Student: The target is a DUF4258 domain-containing protein from Nostocales: MFYRRIAQKDVKTVISYGEVIEENPDDTPYPSYLILDFIEGKPIHVVFSYDEATDIGYVVTAYIPDTNIWLDGFTARRQR

The starting design is a 75-residue minibinder: MKIKYIIFIDPDGEDDDYFYFNLYFADEDGNLSVREIKIPKPKSKDPEELRKKALKLLEIAEKEFEKYLKELENQ

Modelled complex:
């Protein structure tokens, strides 16, 4: 259940206004992106695959990042 | 980026053999169409096998979306 508790409108907001914090340009079939934004003060990560030839985006997953995994600001993972 | 459609891939349960998903095709105006799909479960929890299944899911979603667009063009 990777994003059903996050409203689709909030996912669209993250994609539209968020910060791309990781890029995977070699992903197939399309480049993918990890995008961060804060909705009502909560961090949201969206994994987004984008076909620039057709302007179709695919939301692969969306989640609230775990503070045990991510540093403050949610742009970098904690090292172990 | 000018995003014309967004495709949401939403898990919808499982049985012994398959994971089930709903695909939502969202246009710029927020109109949704829904398609149901399933994929065979991976034989292991090896990260590479899981990654291959995720890529396969995206491929299936693309094919279902192409069918949807073709149906719209025939109206």

Where is the site?

Tutor: It spans the target's strands at Phe48 to Tyr50 and Asp55 to Val60, a helical face with Gln8, Val11, Lys12 and Ile15, and loop residues including Arg5, Thr28 and Pro29. All structures and outcomes here are computed, not measured.

Student: The starting binder has no reliable pose, so its residues have no clear contacts. Is swapping isoleucine 7 to serine, in its first strand, worth it?

Tutor: Probably not; binding is predicted to fall. The pose stays uncertain, so contacts cannot say why.

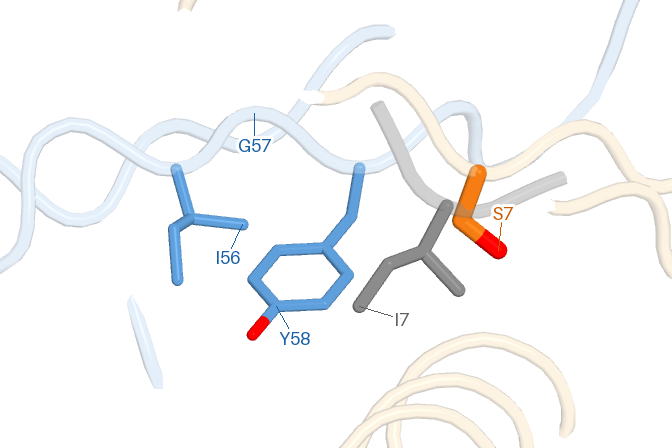
Isoleucine 7 to serine near target Ile56, Gly57 and Tyr58, with the old side chain gray, the new one orange and target residues blue. These views use one predicted model apiece and draw its polar contacts as dashes; some don't hold up in repeat predictions, and the text doesn't count them.

Student: Any binding benefit from glutamate 62 to glycine, in the helix of that still unplaced binder?

Tutor: Yes, a predicted benefit, making this the best design so far. Gly62 only grazes target Tyr58. Removing a long, charged side chain may let the helix settle closer.

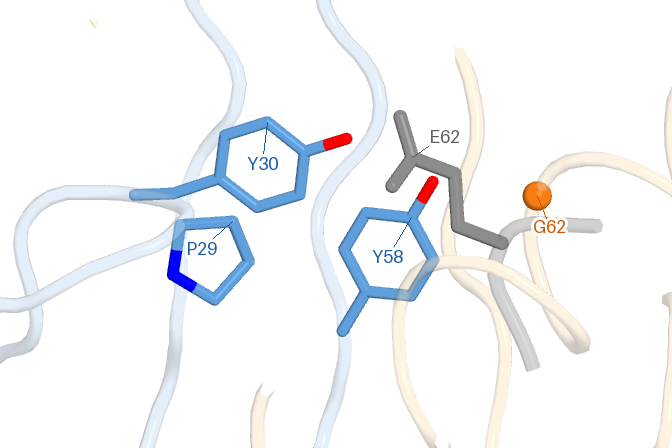
Glutamate 62 to glycine, with target Pro29, Tyr30 and Tyr58.

Student: In the binder's helix, Leu55 rests on target Pro29. Does leucine 55 to serine gain or lose affinity?

Tutor: It gains predicted affinity and is kept. Ser55 hydrogen-bonds to target Thr28, including its backbone, though binder Leu58 leaves target Tyr30. A small hydroxyl seems to suit this loop's exposed polar groups.

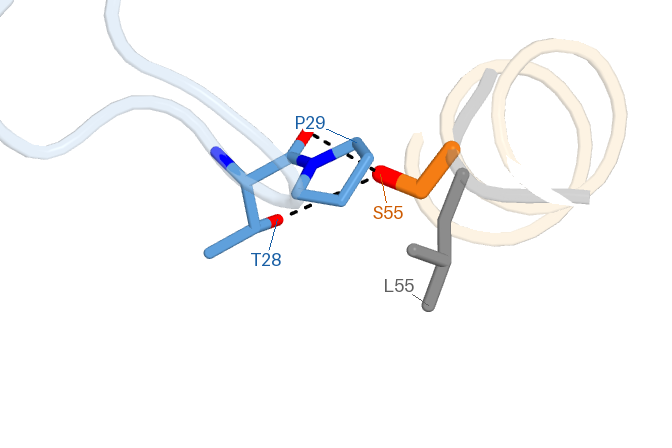
Leucine 55 to serine, with target Thr28 and Pro29.

Student: On the binder's second strand, Tyr24 brushes target Gln8 and Ala26 brushes target Lys12. With tyrosine 24 to isoleucine and alanine 26 to glutamate, does it hold on as well?

Tutor: Yes, and even better in the prediction, so both carry forward. Ile24 still just brushes Gln8, while Glu26 lies against Lys12 and forms a salt bridge. Binder Ile6 also replaces Phe8 against that lysine. The charge pair plausibly helps, but neither swap is tested alone.

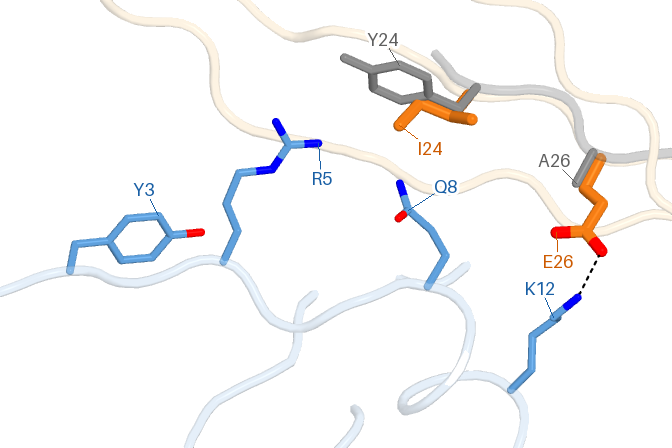
Tyrosine 24 to isoleucine and alanine 26 to glutamate, with target Gln8 and Lys12.

Student: Binder Phe8, in the first strand, contacts target Gln8, Val11 and Val59; helix residue Leu58 contacts target Pro29 and Tyr58. Do phenylalanine 8 to leucine and leucine 58 to phenylalanine leave binding better or worse?

Tutor: Far worse, as modelled. Leu8 loses Val11. Phe58 trades Tyr58 for target Tyr30, Ser49 and Val60, and binder Ser55 loses its backbone bond to Thr28. The ring may displace the helix, though either swap could be responsible.

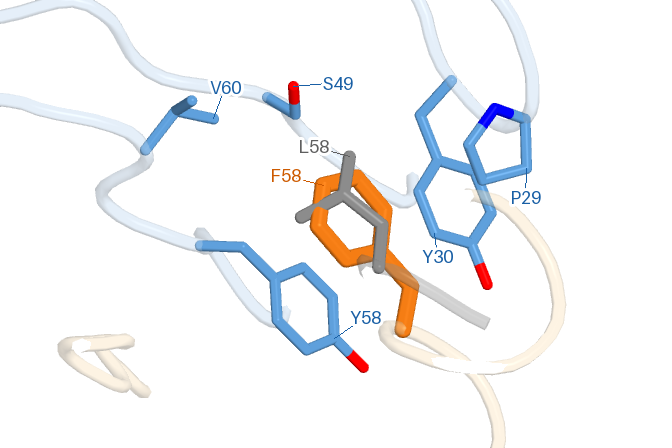
Leucine 58 to phenylalanine, with target Pro29, Tyr30, Ser49, Tyr58 and Val60.

Student: The binder's helix also has Arg51, with no steady contact. Are arginine 51 to phenylalanine and leucine 58 to isoleucine worth it?

Tutor: Not for binding; little change is expected, so neither is kept. Phe51 skims target Asp27 and Thr28. Ile58 keeps Pro29 and Tyr58 and adds Tyr30 and Val60, so a similar branched side chain seems tolerated.

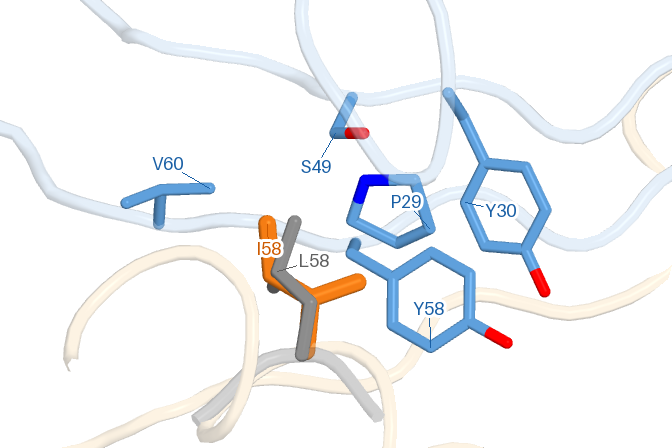
Leucine 58 to isoleucine, with target Pro29, Tyr30, Tyr58 and Val60.

Student: Binder Ser55 bonds to the backbone of target Thr28. Any benefit from serine 55 to leucine?

Tutor: None. It is a large predicted liability. Leu55 lies against Thr28 and Pro29 but cannot make that hydrogen bond, which probably matters more than the added packing.

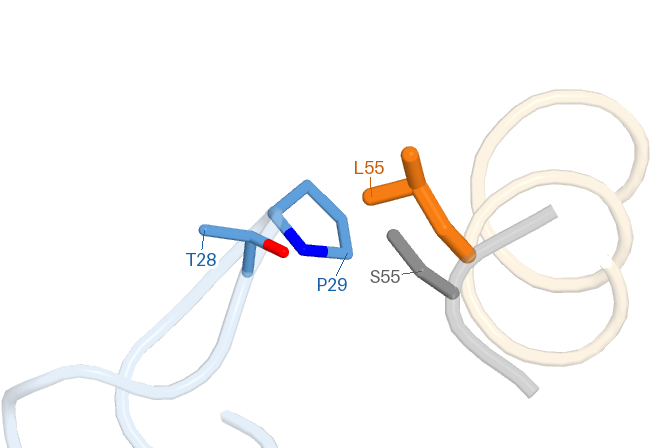
Serine 55 to leucine, with target Thr28 and Pro29.

Student: Binder loop residue Ile3 sits on target Phe48 and Tyr50. Does pairing isoleucine 3 to histidine with serine 55 to phenylalanine gain or lose affinity?

Tutor: It loses predicted affinity. His3 keeps both neighbors, and binder Met1 gains contacts, but Phe55 meets Thr28 and Pro29 without a hydrogen bond. That echoes leucine there, although histidine may contribute.

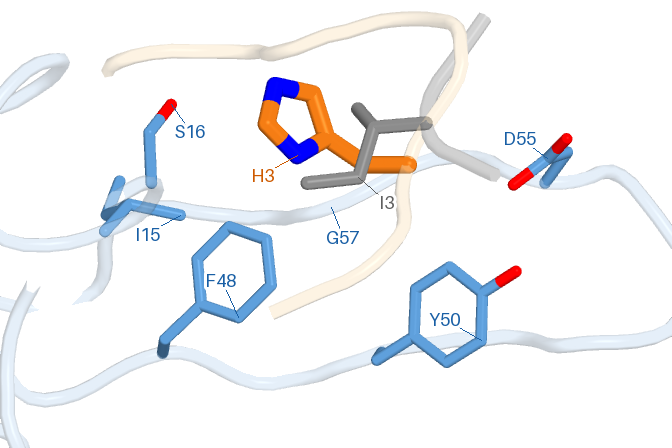
Isoleucine 3 to histidine, with target Ile15, Phe48 and Tyr50.

Student: Binder Leu58 still nestles against target Pro29 and Tyr58. Does leucine 58 to glutamine hold on as well?

Tutor: No, it is predicted to hold far less well. Gln58 keeps Pro29 and hydrogen-bonds to target Ser49, but loses Tyr58. A polar amide is probably a poor exchange in this largely hydrophobic spot.

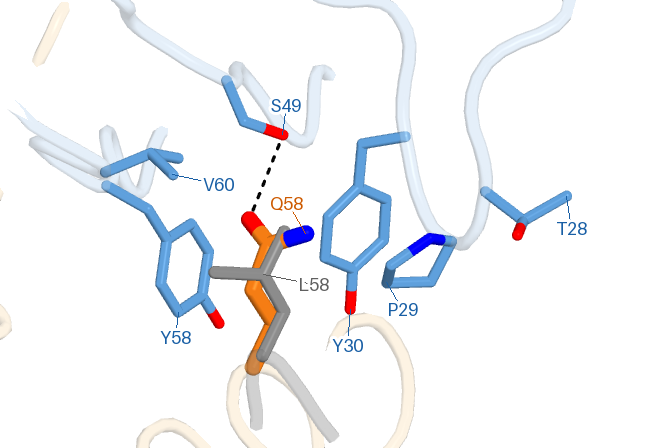
Leucine 58 to glutamine, with target Pro29, Ser49 and Tyr58.

Student: In the binder's first strand, Ile6 leans on target Lys12. Is isoleucine 6 to glutamate better or worse?

Tutor: Far worse in the prediction, with no dependable pose left. A nearby lysine does not guarantee a useful salt bridge. Isoleucine may be covering the lysine's hydrocarbon stem and supporting the strand.

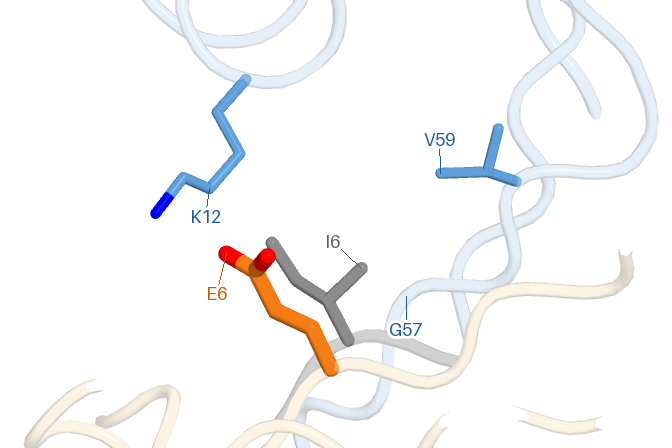
Isoleucine 6 to glutamate, laid onto the earlier design's pose, with target Lys12, Gly57 and Val59.

Student: Is leucine 58 to methionine worth it, at that same spot by target Pro29 and Tyr58?

Tutor: Probably not; predicted binding falls. Met58 touches Pro29 and Ser49 but loses Tyr58, as glutamine and phenylalanine do. Shape seems to matter as well as hydrophobicity.

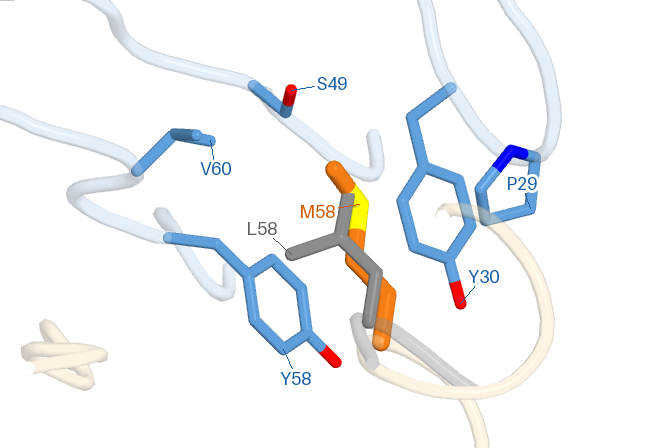
Leucine 58 to methionine, with target Pro29, Ser49 and Tyr58.

Student: Any benefit from isoleucine 3 to phenylalanine, where the binder meets target Phe48 and Tyr50?

Tutor: Yes, a predicted benefit, giving a new best design so far. Phe3 keeps both and reaches target Ile15, probably filling this hydrophobic patch more fully. Binder Lys2 loses a bond to Tyr50 and Met1 gains contacts, but the histidine design shows those shifts too.

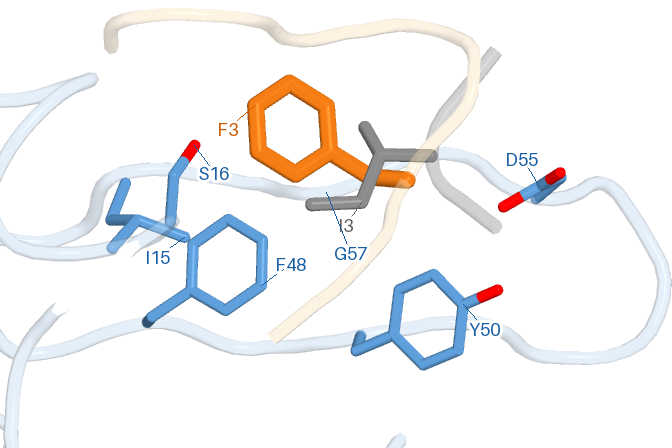
Isoleucine 3 to phenylalanine, with target Ile15, Phe48 and Tyr50.

Student: Binder Met1 now bonds to target Ile15 through the backbone and touches Val20, Tyr33, Ile35, Phe48 and Tyr50. Helix residue Phe65 rests on target Ile56. Do methionine 1 to glutamine and phenylalanine 65 to leucine gain or lose affinity?

Tutor: They gain predicted affinity, and both stay. Gln1 makes no lasting contact, Leu65 keeps Ile56, and binder Phe8 regains target Lys12, while Tyr5 loses a backbone bond to target Asp55. These contacts do not readily explain the gain.

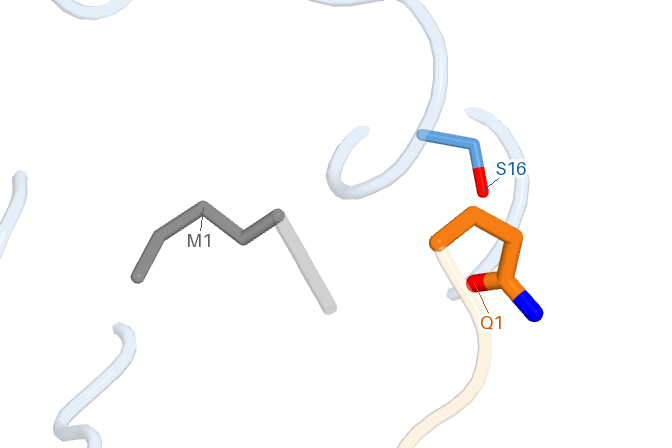
Methionine 1 to glutamine near target Ser16, with the old binder laid onto the new pose.

Student: The binder's strands form salt bridges from Asp10 to target Arg5 and from Glu26 to target Lys12. With aspartate 10 to glutamine and glutamate 26 to aspartate, does it hold on as well?

Tutor: No, it is predicted to hold less well. Asp26 keeps its bridge, while Gln10 only hydrogen-bonds to Arg5. The lost charge is a likely cause, though the shorter reach at 26 could matter.

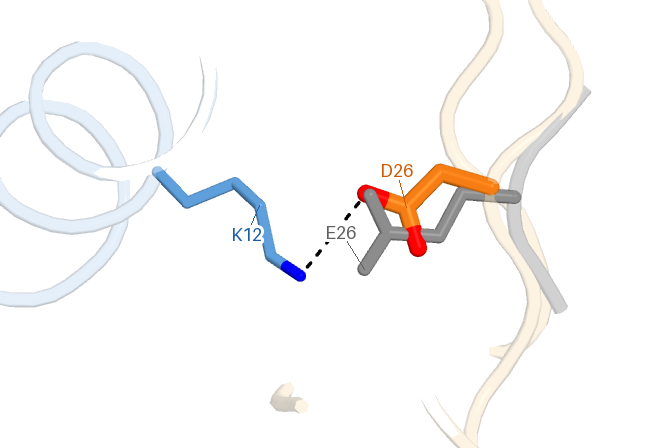
Glutamate 26 to aspartate, with target Lys12.

Student: Binder Ser55 bonds to target Thr28, and helix neighbor Glu59 touches target Pro29. Are serine 55 to leucine and glutamate 59 to proline better or worse?

Tutor: Far worse, as computed. Pro59 still touches Pro29, but Leu55 hardly reaches the loop and makes no hydrogen bonds. Leucine already hurts alone, and proline may also distort the helix.

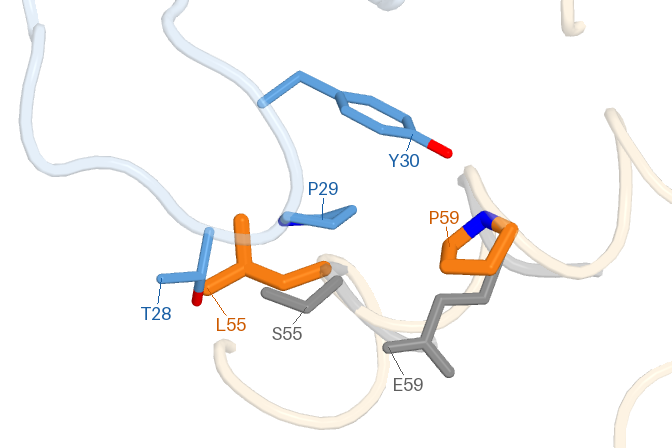
Serine 55 to leucine and glutamate 59 to proline, with target Thr28 and Pro29.

Student: Binder strand residue Tyr5 lies on target Ile56 and pairs with Gly57's backbone; Ile6 leans on target Lys12. Are tyrosine 5 to leucine and isoleucine 6 to methionine worth it?

Tutor: Probably not; a large fall in binding is predicted. Both keep those contacts, while binder Leu58 loses target Val60. That hardly explains the drop, though tyrosine and isoleucine generally favor strands more than their replacements.

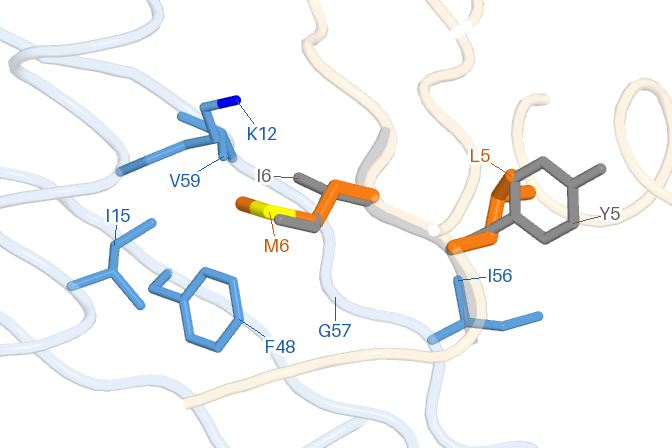
Tyrosine 5 to leucine and isoleucine 6 to methionine, with target Lys12, Ile56 and Gly57.

Student: Which design is best overall?

Tutor: The one with Gln1, Phe3, Ile24, Glu26, Ser55, Gly62 and Leu65. It has a confident modelled interface and is predicted to bind far better than the start: QKFKYIIFIDPDGEDDDYFYFNLIFEDEDGNLSVREIKIPKPKSKDPEELRKKASKLLEIAGKELEKYLKELENQ

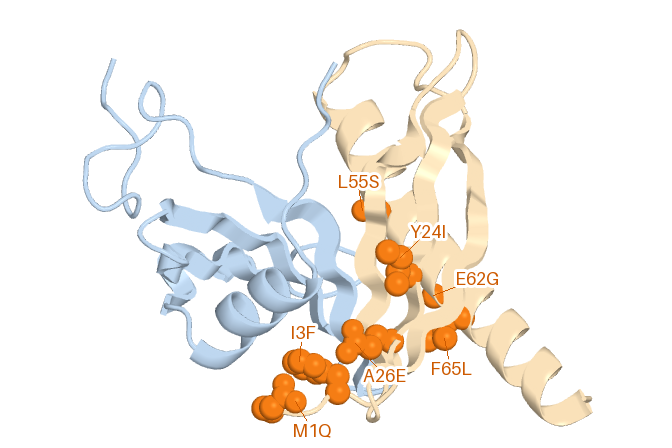
The final complex, with the target pale blue, the binder pale orange and side chains that differ from the start as orange spheres.

Student: What does this target want from a binder?

Tutor: The predictions favor a strand, binder residues 4 to 9, pairing backbones with target Asp55, Gly57 and Val59 and carrying hydrophobic Tyr5, Ile6, Ile7 and Phe8. They favor an aromatic Phe3 against target Ile15, Phe48 and Tyr50 and, less certainly, acids at 10 and 26 facing target Arg5 and Lys12.

On the binder's helix, they favor serine at 55 for target Thr28, a branched hydrophobe at 58 against target Pro29 and Tyr58, glycine over glutamate at 62, and a hydrophobe at 65 on target Ile56. They argue against serine at 7, glutamate at 6, bulky hydrophobes at 55, and glutamine or methionine at 58.